# Minibinder design review: DUF4325 domain-containing protein

The target was a DUF4325 domain-containing protein from Hyphomicrobiales.

Target sequence: MKIDVAKEFNSYPAGRFPEDGTHNGQRFRDEFLTPAIKDILSSGSNEKLTIDIDGVRSFGSSFLEEAFGGLIRKGIFQKEVVENIIRIHCSKPHLYFFRDAIISYIAEARKETGTELAS

Starting binder: GDRELAERAAEEALRTKSPEERARAVGRILKEALASEMSEEDLLFVEAKSLYLAEQILADFSASSRRRKRELLIRAFMEVFEEARQ

In silico complex, binder last:
Amino acid sequence: MKIDVAKEFNSYPAGRFPEDGTHNGQRFRDEFLTPAIKDILSSGSNEKLTIDIDGVRSFGSSFLEEAFGGLIRKGIFQKEVVENIIRIHCSKPHLYFFRDAIISYIAEARKETGTELAS
Amino acid sequence: GDRELAERAAEEALRTKSPEERARAVGRILKEALASEMSEEDLLFVEAKSLYLAEQILADFSASSRRRKRELLIRAFMEVFEEARQ
Repeated sequence: MKIDVAKEFNSYPAGRFPEDGTHNGQRFRDEFLTPAIKDILSSGSNEKLTIDIDGVRSFGSSFLEEAFGGLIRKGIFQKEVVENIIRIHCSKPHLYFFRDAIISYIAEARKETGTELAS
Repeated sequence: GDRELAERAAEEALRTKSPEERARAVGRILKEALASEMSEEDLLFVEAKSLYLAEQILADFSASSRRRKRELLIRAFMEVFEEARQ
């Protein structure tokens, strides 16, 4: 399964929430990533979700954290599930640091505990 | 030079309200100034990294003064320009 970000979403994904703009991280997470991962899990296959970022001109950092880190932080999927299913495709050197940022946001994410603070 | 360009880009980043507007406006400034000085690949790198760092700075330092945000933006843009010229 593949999502072409530039063609299917936007060339300048930025902002975290709808009040930040139309092509924000919450929207990408909830309308693109979450349904695709759920479909793969429900099929029982070993299929991967390839996120193709070729053609994107820039990502906002809050966009990437909300979209990818938010999968784990909001408790939608366990980190192991996200890391096993998501693959980042880019063939252009200028996009490599976005790929690395996405991988880092996923690896560093922790499930939010609601109103409880760990002590 | 590069400092003057970084200053113009920083002011535009601070002027714009939404991330999408900022990306298009700052990206246009950088493209117009650097298109004759860099390959297309280097210009794509400059645009992508400059916009990423600008959004990060504006988010991380949202409570800081405009003067401090401006200084951080200028420094970040100049570092990206230097990296692209290597």

Every structure and effect on binding described here was computed, not measured.

## Step 1: E55→I

Binder E55, in helix 3, rested against target G60. With E55→I, the design was predicted to be a far poorer binder than the starting template, which was kept. No reliable bound arrangement emerged, so there were no new contacts to interpret. A branched, nonpolar side chain may have been ill suited to the polar backbone around G60.

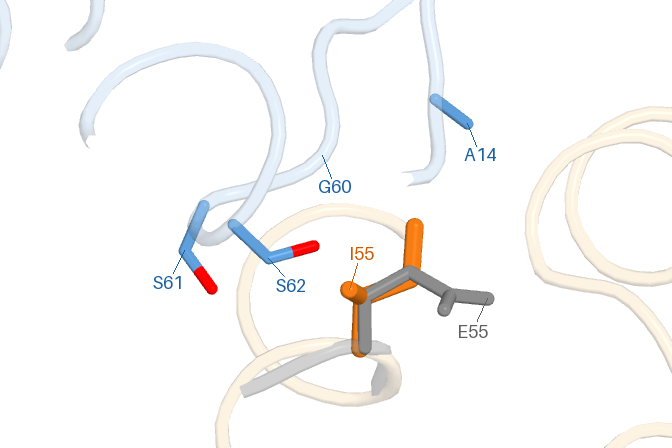
E55→I beside target G60, S61 and S62, with the old side chain in gray, the new one in orange and target residues in blue. In every panel, a dashed line is a polar contact in that particular model; only those that persist from model to model count as bonds in the text.

## Step 2: A48→I

Binder A48, in helix 3, touched target F98 and hydrogen-bonded through its backbone to S58. When introduced into the template, A48→I impaired predicted binding and was dropped. Isoleucine contacted target R57, S58 and F98, and binder E41 reached target H94. However, the backbone bond disappeared, as did binder E47's bond to target Y12 and its packing against R57. The added bulk probably displaced these neighboring interactions.

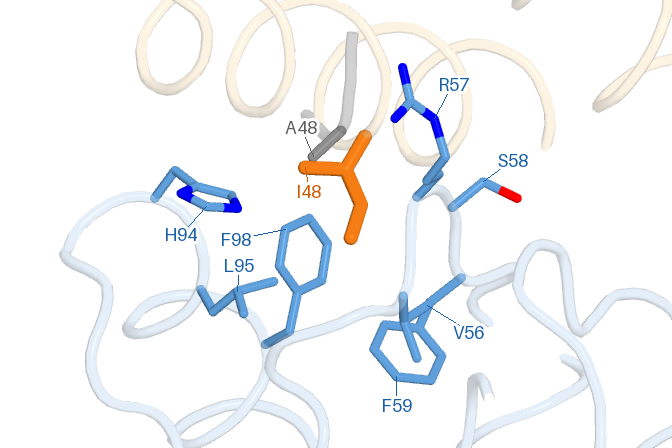
A48→I beside target R57, S58, H94 and F98.

## Step 3: E47→Y

Binder E47, in helix 3, formed a salt bridge with target R57 and a hydrogen bond with Y12. In this binder, E47→Y sharply reduced computed binding and was not kept. The variant could not be placed on the target with confidence. Losing the negative charge opposite the arginine was a plausible cause.

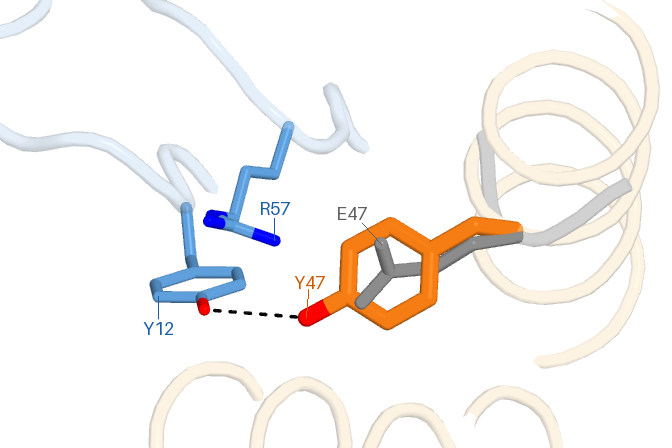
E47→Y beside target Y12 and R57.

## Step 4: A23→L/E55→D

Binder A23, in helix 2, touched target Y12, while binder E55 lay against target G60. Next to the template, the A23→L/E55→D variant was predicted to bind far better, and it became the new template.

Leucine reached target A14 as well as Y12. Aspartate kept the G60 contact and hydrogen-bonded to the backbone of target S61 and S62 and to the S61 side chain. The backbone of binder Y52 also gained a bond to target S58. Both fuller packing and a better-placed carboxylate could have helped, but this step did not separate them.

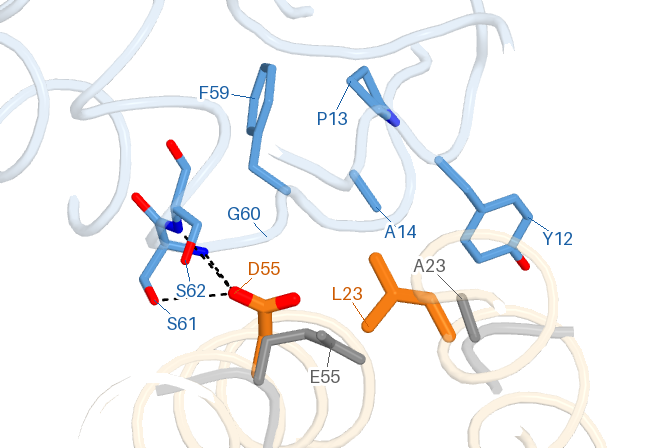
A23→L/E55→D beside target Y12, A14, G60, S61 and S62.

## Step 5: Q56→K

Binder Q56, in helix 3, met target S61 through packing and a backbone hydrogen bond. Q56→K gave a binder expected to be on par with the template, which stayed unchanged. Lysine kept the packing without the bond, suggesting that this bond contributed little.

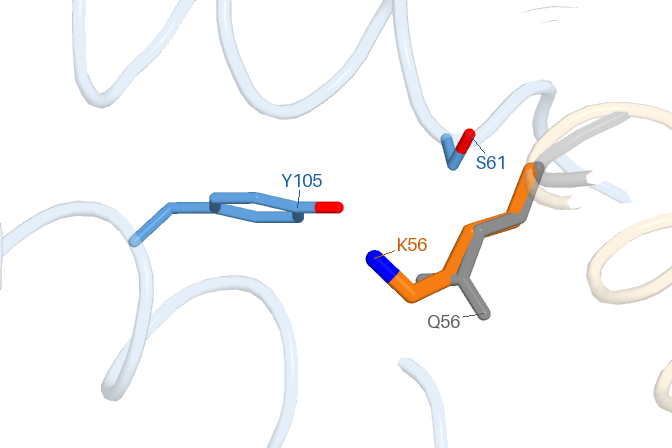
Q56→K beside target S61 and Y105.

## Step 6: Y52→T

Binder Y52, in helix 3, lay across target G60, S61, F97 and F98, hydrogen-bonding to Y105 and, through its backbone, to S58. Once introduced, Y52→T severely impaired modelled binding and was discarded. Threonine still touched target F97 and F98 and bonded to the F59 backbone, but lost the other contacts. It was probably too small to fill the ring's space.

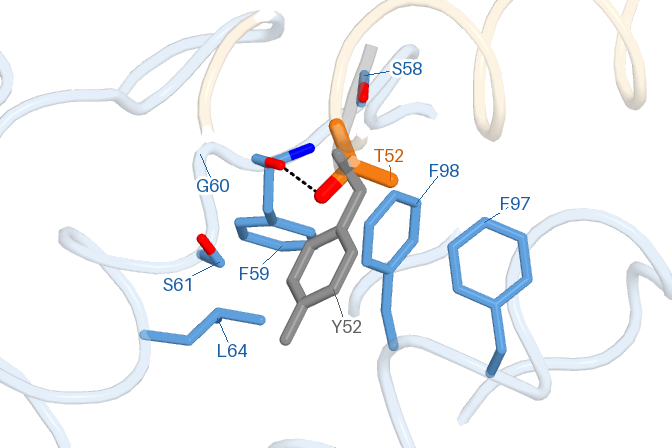
Y52→T beside target F59, S61, F97 and F98.

## Step 7: P19→Q/R24→L

In binder helix 2, P19 sat against target A14, G15 and D20, and R24 against target Y12. Together, P19→Q/R24→L greatly reduced predicted binding, and neither was kept. Glutamine only grazed A14 and G15, and leucine found no consistent partner. Despite gains elsewhere, hydrogen bonds to target N10 and S58 were lost. Helix 2 may have loosened, though neither mutation could be blamed alone.

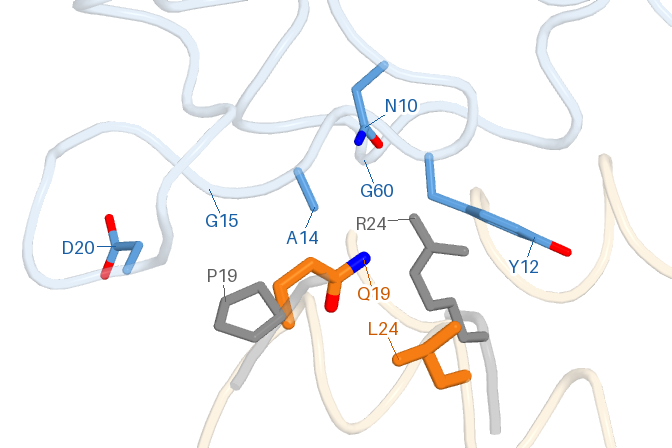
P19→Q/R24→L beside target Y12, A14, G15 and D20.

## Step 8: D55→F

Binder D55 touched target G60 and hydrogen-bonded to S61 and S62. Compared with the template, the D55→F variant was computed to bind far worse, so aspartate stayed. The ring contacted target A14 and G60, but the serine bonds vanished, along with binder E20's bond to target N10. Nonpolar contact apparently could not replace the carboxylate's hydrogen bonds.

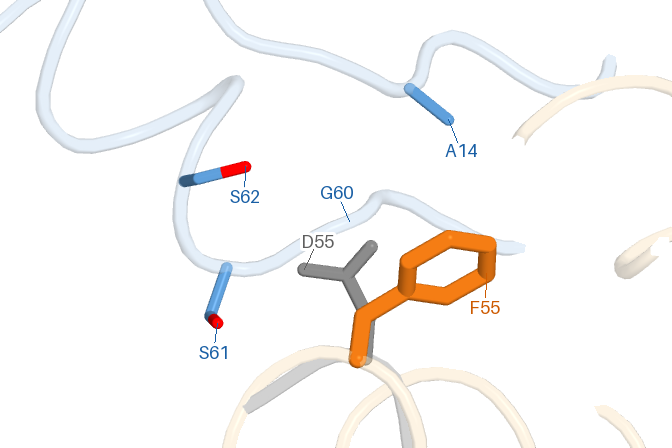
D55→F beside target A14, G60, S61 and S62.

## Step 9: K31→M

Binder K31, in helix 2, held its positive charge close to target R57. K31→M gave a binder predicted to be better than the template, and it was carried forward. Methionine made only glancing contact with R57, so the gain probably came from relieving charge repulsion.

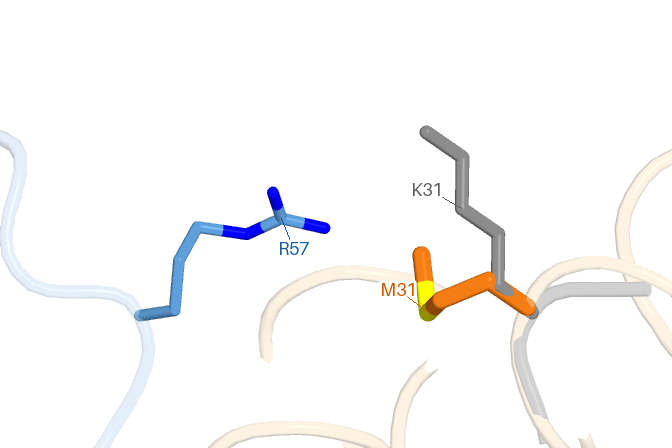
K31→M beside target R57.

## Step 10: L23→A/Y52→F

Binder L23 touched target Y12 and A14, while binder Y52 combined ring packing with bonds to target S58 and Y105. Introduced together, L23→A/Y52→F strongly impaired predicted binding, and the template was retained. Alanine lost the A14 contact. Phenylalanine kept the ring contacts and added target A101, but made neither hydrogen bond. The smaller side chain, the missing bonds or both could have been responsible.

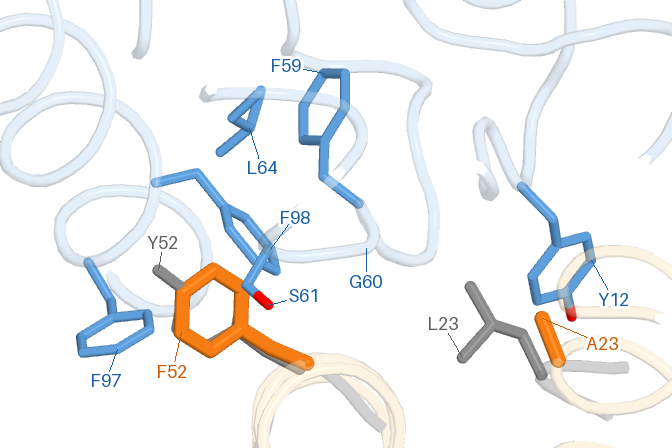
L23→A/Y52→F beside target Y12, S61, F97 and F98.

## Step 11: E20→D/D55→E

Binder E20, in helix 2, hydrogen-bonded to target N10 and H23, and binder D55 to target S61 and S62. In this binder, E20→D/D55→E greatly reduced modelled binding and was set aside.

The shortened side chain at binder position 20 lost both bonds and only brushed the target. Binder E55 touched target G60 and bonded to S62, but no longer held the serines' backbone. Both charges were preserved, so side-chain length likely mattered at one or both positions.

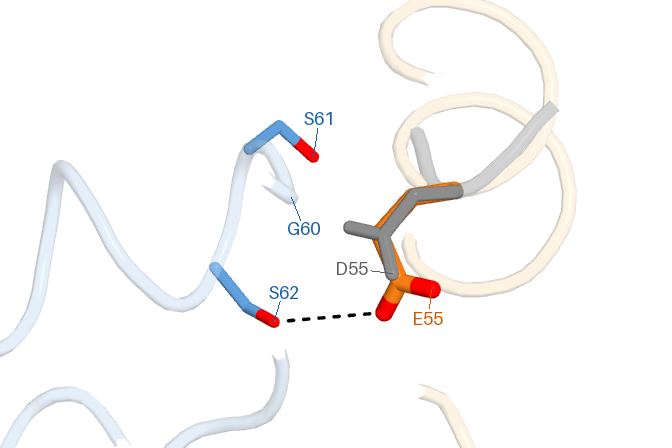
D55→E beside target G60, S61 and S62.

## Step 12: L51→G

Binder L51, in helix 3, leaned on target Y12 and S58. Next to the template, the L51→G variant was expected to bind better, and it became the template.

Glycine scarcely reached target S58 and F59, and the bonds from binder E20 to target N10 and from binder Y52 to target S58 disappeared. However, binder L23 gained packing against target S58 and F59, and binder E47 against target Y12. Removing the leucine may have let these neighbors settle closer, outweighing glycine's usual cost in a helix.

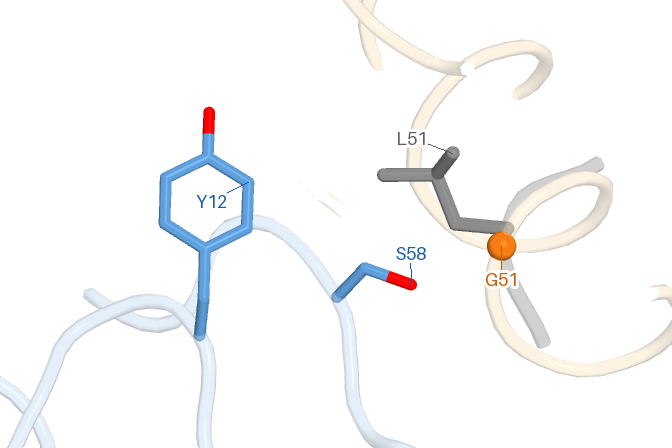
L51→G beside target Y12 and S58.

## Step 13: F45→Y

Binder F45, in helix 3, rested on target H94. With F45→Y, predicted binding was about level with the template, and the mutation was not adopted. Tyrosine made the same contact, and its hydroxyl apparently added nothing useful.

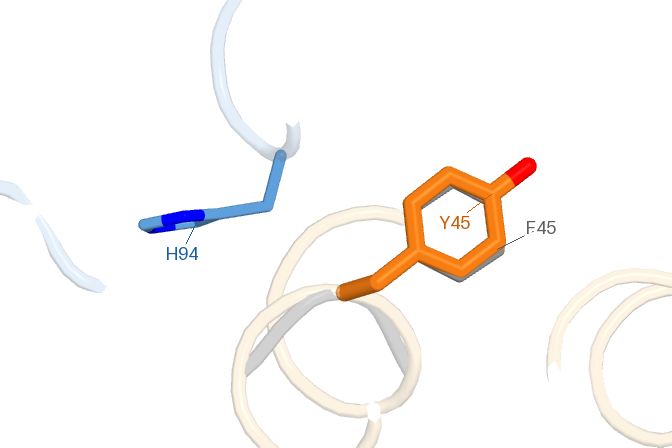
F45→Y beside target H94.

## Step 14: E47→R/A48→I

Binder E47 engaged target Y12 and R57, while binder A48 met target S58 and F98. When introduced into the template, E47→R/A48→I severely impaired computed binding and was rejected. No dependable model of the complex resulted. Arginine probably repelled target R57, but isoleucine had already been unfavorable alone in step 2, so both may have contributed.

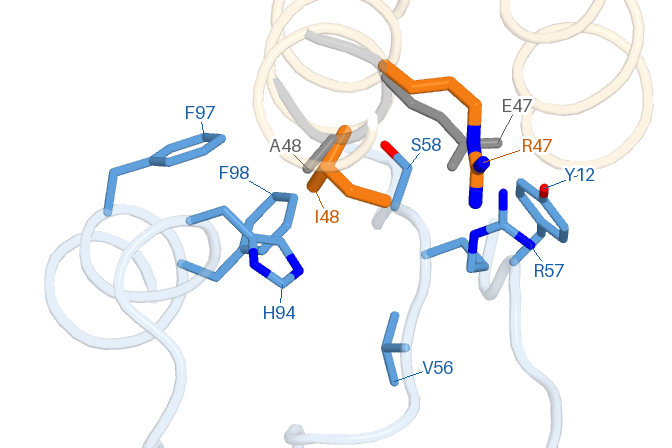
E47→R/A48→I laid onto the template's pose, beside target Y12, R57, S58 and F98.

## Step 15: L23→F

Binder L23 now nestled among target Y12, A14, S58 and F59. Here, L23→F sharply reduced predicted binding, so leucine stayed. The ring touched target A14, F59 and G60 but left Y12 and S58. Binder E20 also lost its bond to target H23, and binder E47 its packing on target Y12. The rigid ring seemed too bulky for this space.

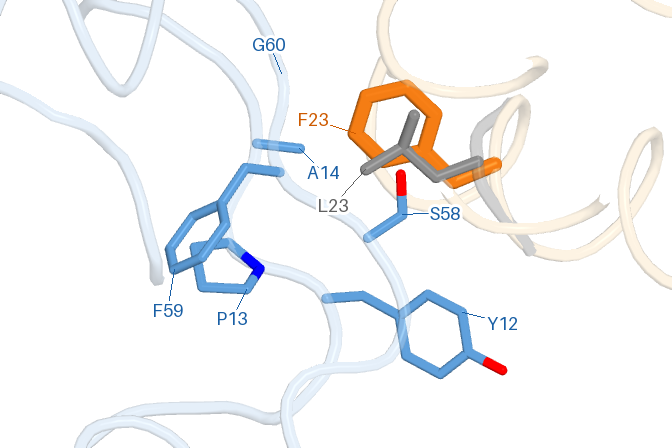
L23→F beside target Y12, A14, S58, F59 and G60.

## Step 16: L44→H/Y52→F

Binder L44, in helix 3, touched target H94. Binder Y52 now contacted target S61, L64, F97, F98 and A101 and bonded to Y105. Against the template, the L44→H/Y52→F variant was predicted to bind about equally well, and it was not adopted.

Both replacements preserved the packing. The Y105 bond was lost, while binder E41 gained bonds to target H94. Unless those compensated, the tyrosine hydroxyl mattered little, which pointed to L23→A as the likelier cause of the loss in step 10.

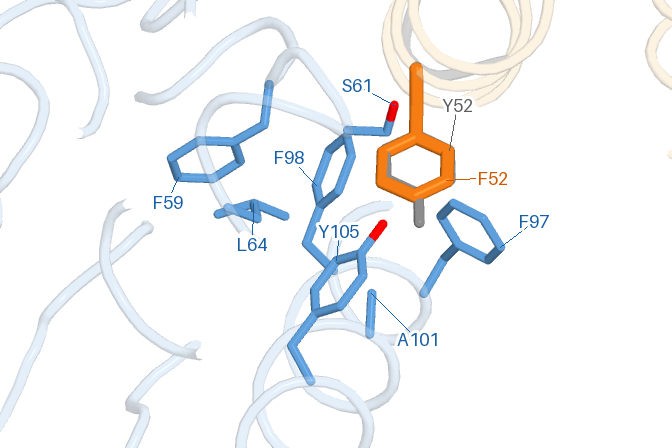
Y52→F beside target L64, F97, F98, A101 and Y105.

## Step 17: L23→S

Binder L23 bridged two target loops, touching Y12 and A14 in one and S58 and F59 in the other. L23→S gave a binder predicted to be poorer than the template and was dropped. Serine only skimmed Y12, although binder Y52 regained its backbone bond to target S58. The small polar side chain probably left the space underfilled.

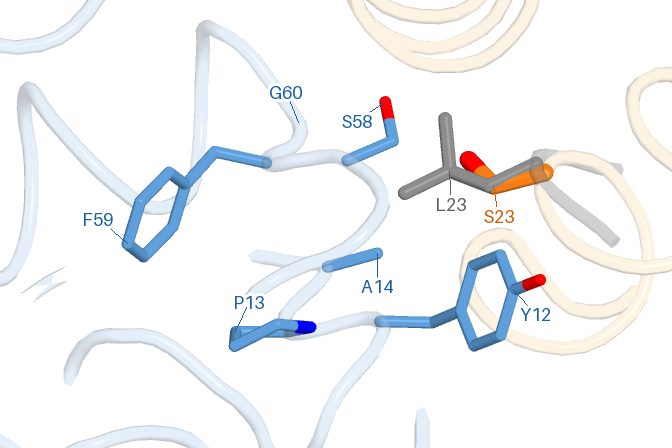
L23→S beside target Y12, A14, S58 and F59.

## Final design and what the target favored

The best design carried A23→L/K31→M/L51→G/E55→D. It was predicted to bind far better than the start, with a confidently modelled interface.

Final binder: GDRELAERAAEEALRTKSPEERLRAVGRILMEALASEMSEEDLLFVEAKSGYLADQILADFSASSRRRKRELLIRAFMEVFEEARQ

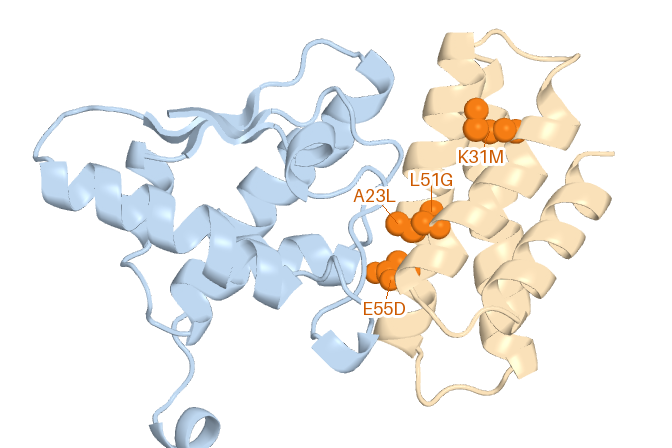
The final complex, with the target in pale blue, the binder in pale orange and the side chains that differ from the start as orange spheres.

On binder helix 2, the predictions favored a medium-sized aliphatic side chain at position 23, where leucine outperformed both phenylalanine and serine. They also preferred neutral methionine to lysine at 31, near target R57. Binder P19, E20 and R24 contacted the target region around Y12, but were changed only in pairs, leaving their individual importance uncertain.

On helix 3, the predictions favored glutamate at 47 for target Y12 and R57, small residues at 48 and 51, an aromatic ring at 52 against target F97 and F98, and aspartate at 55 for target S61 and S62. Binder positions 44, 45 and 56 tolerated the substitutions tried, while K49, against target F97, went untested. The features to avoid, by these predictions, were positive charge near target R57, extra bulk at binder position 48, loss of the ring at 52 and nonpolar side chains at 55.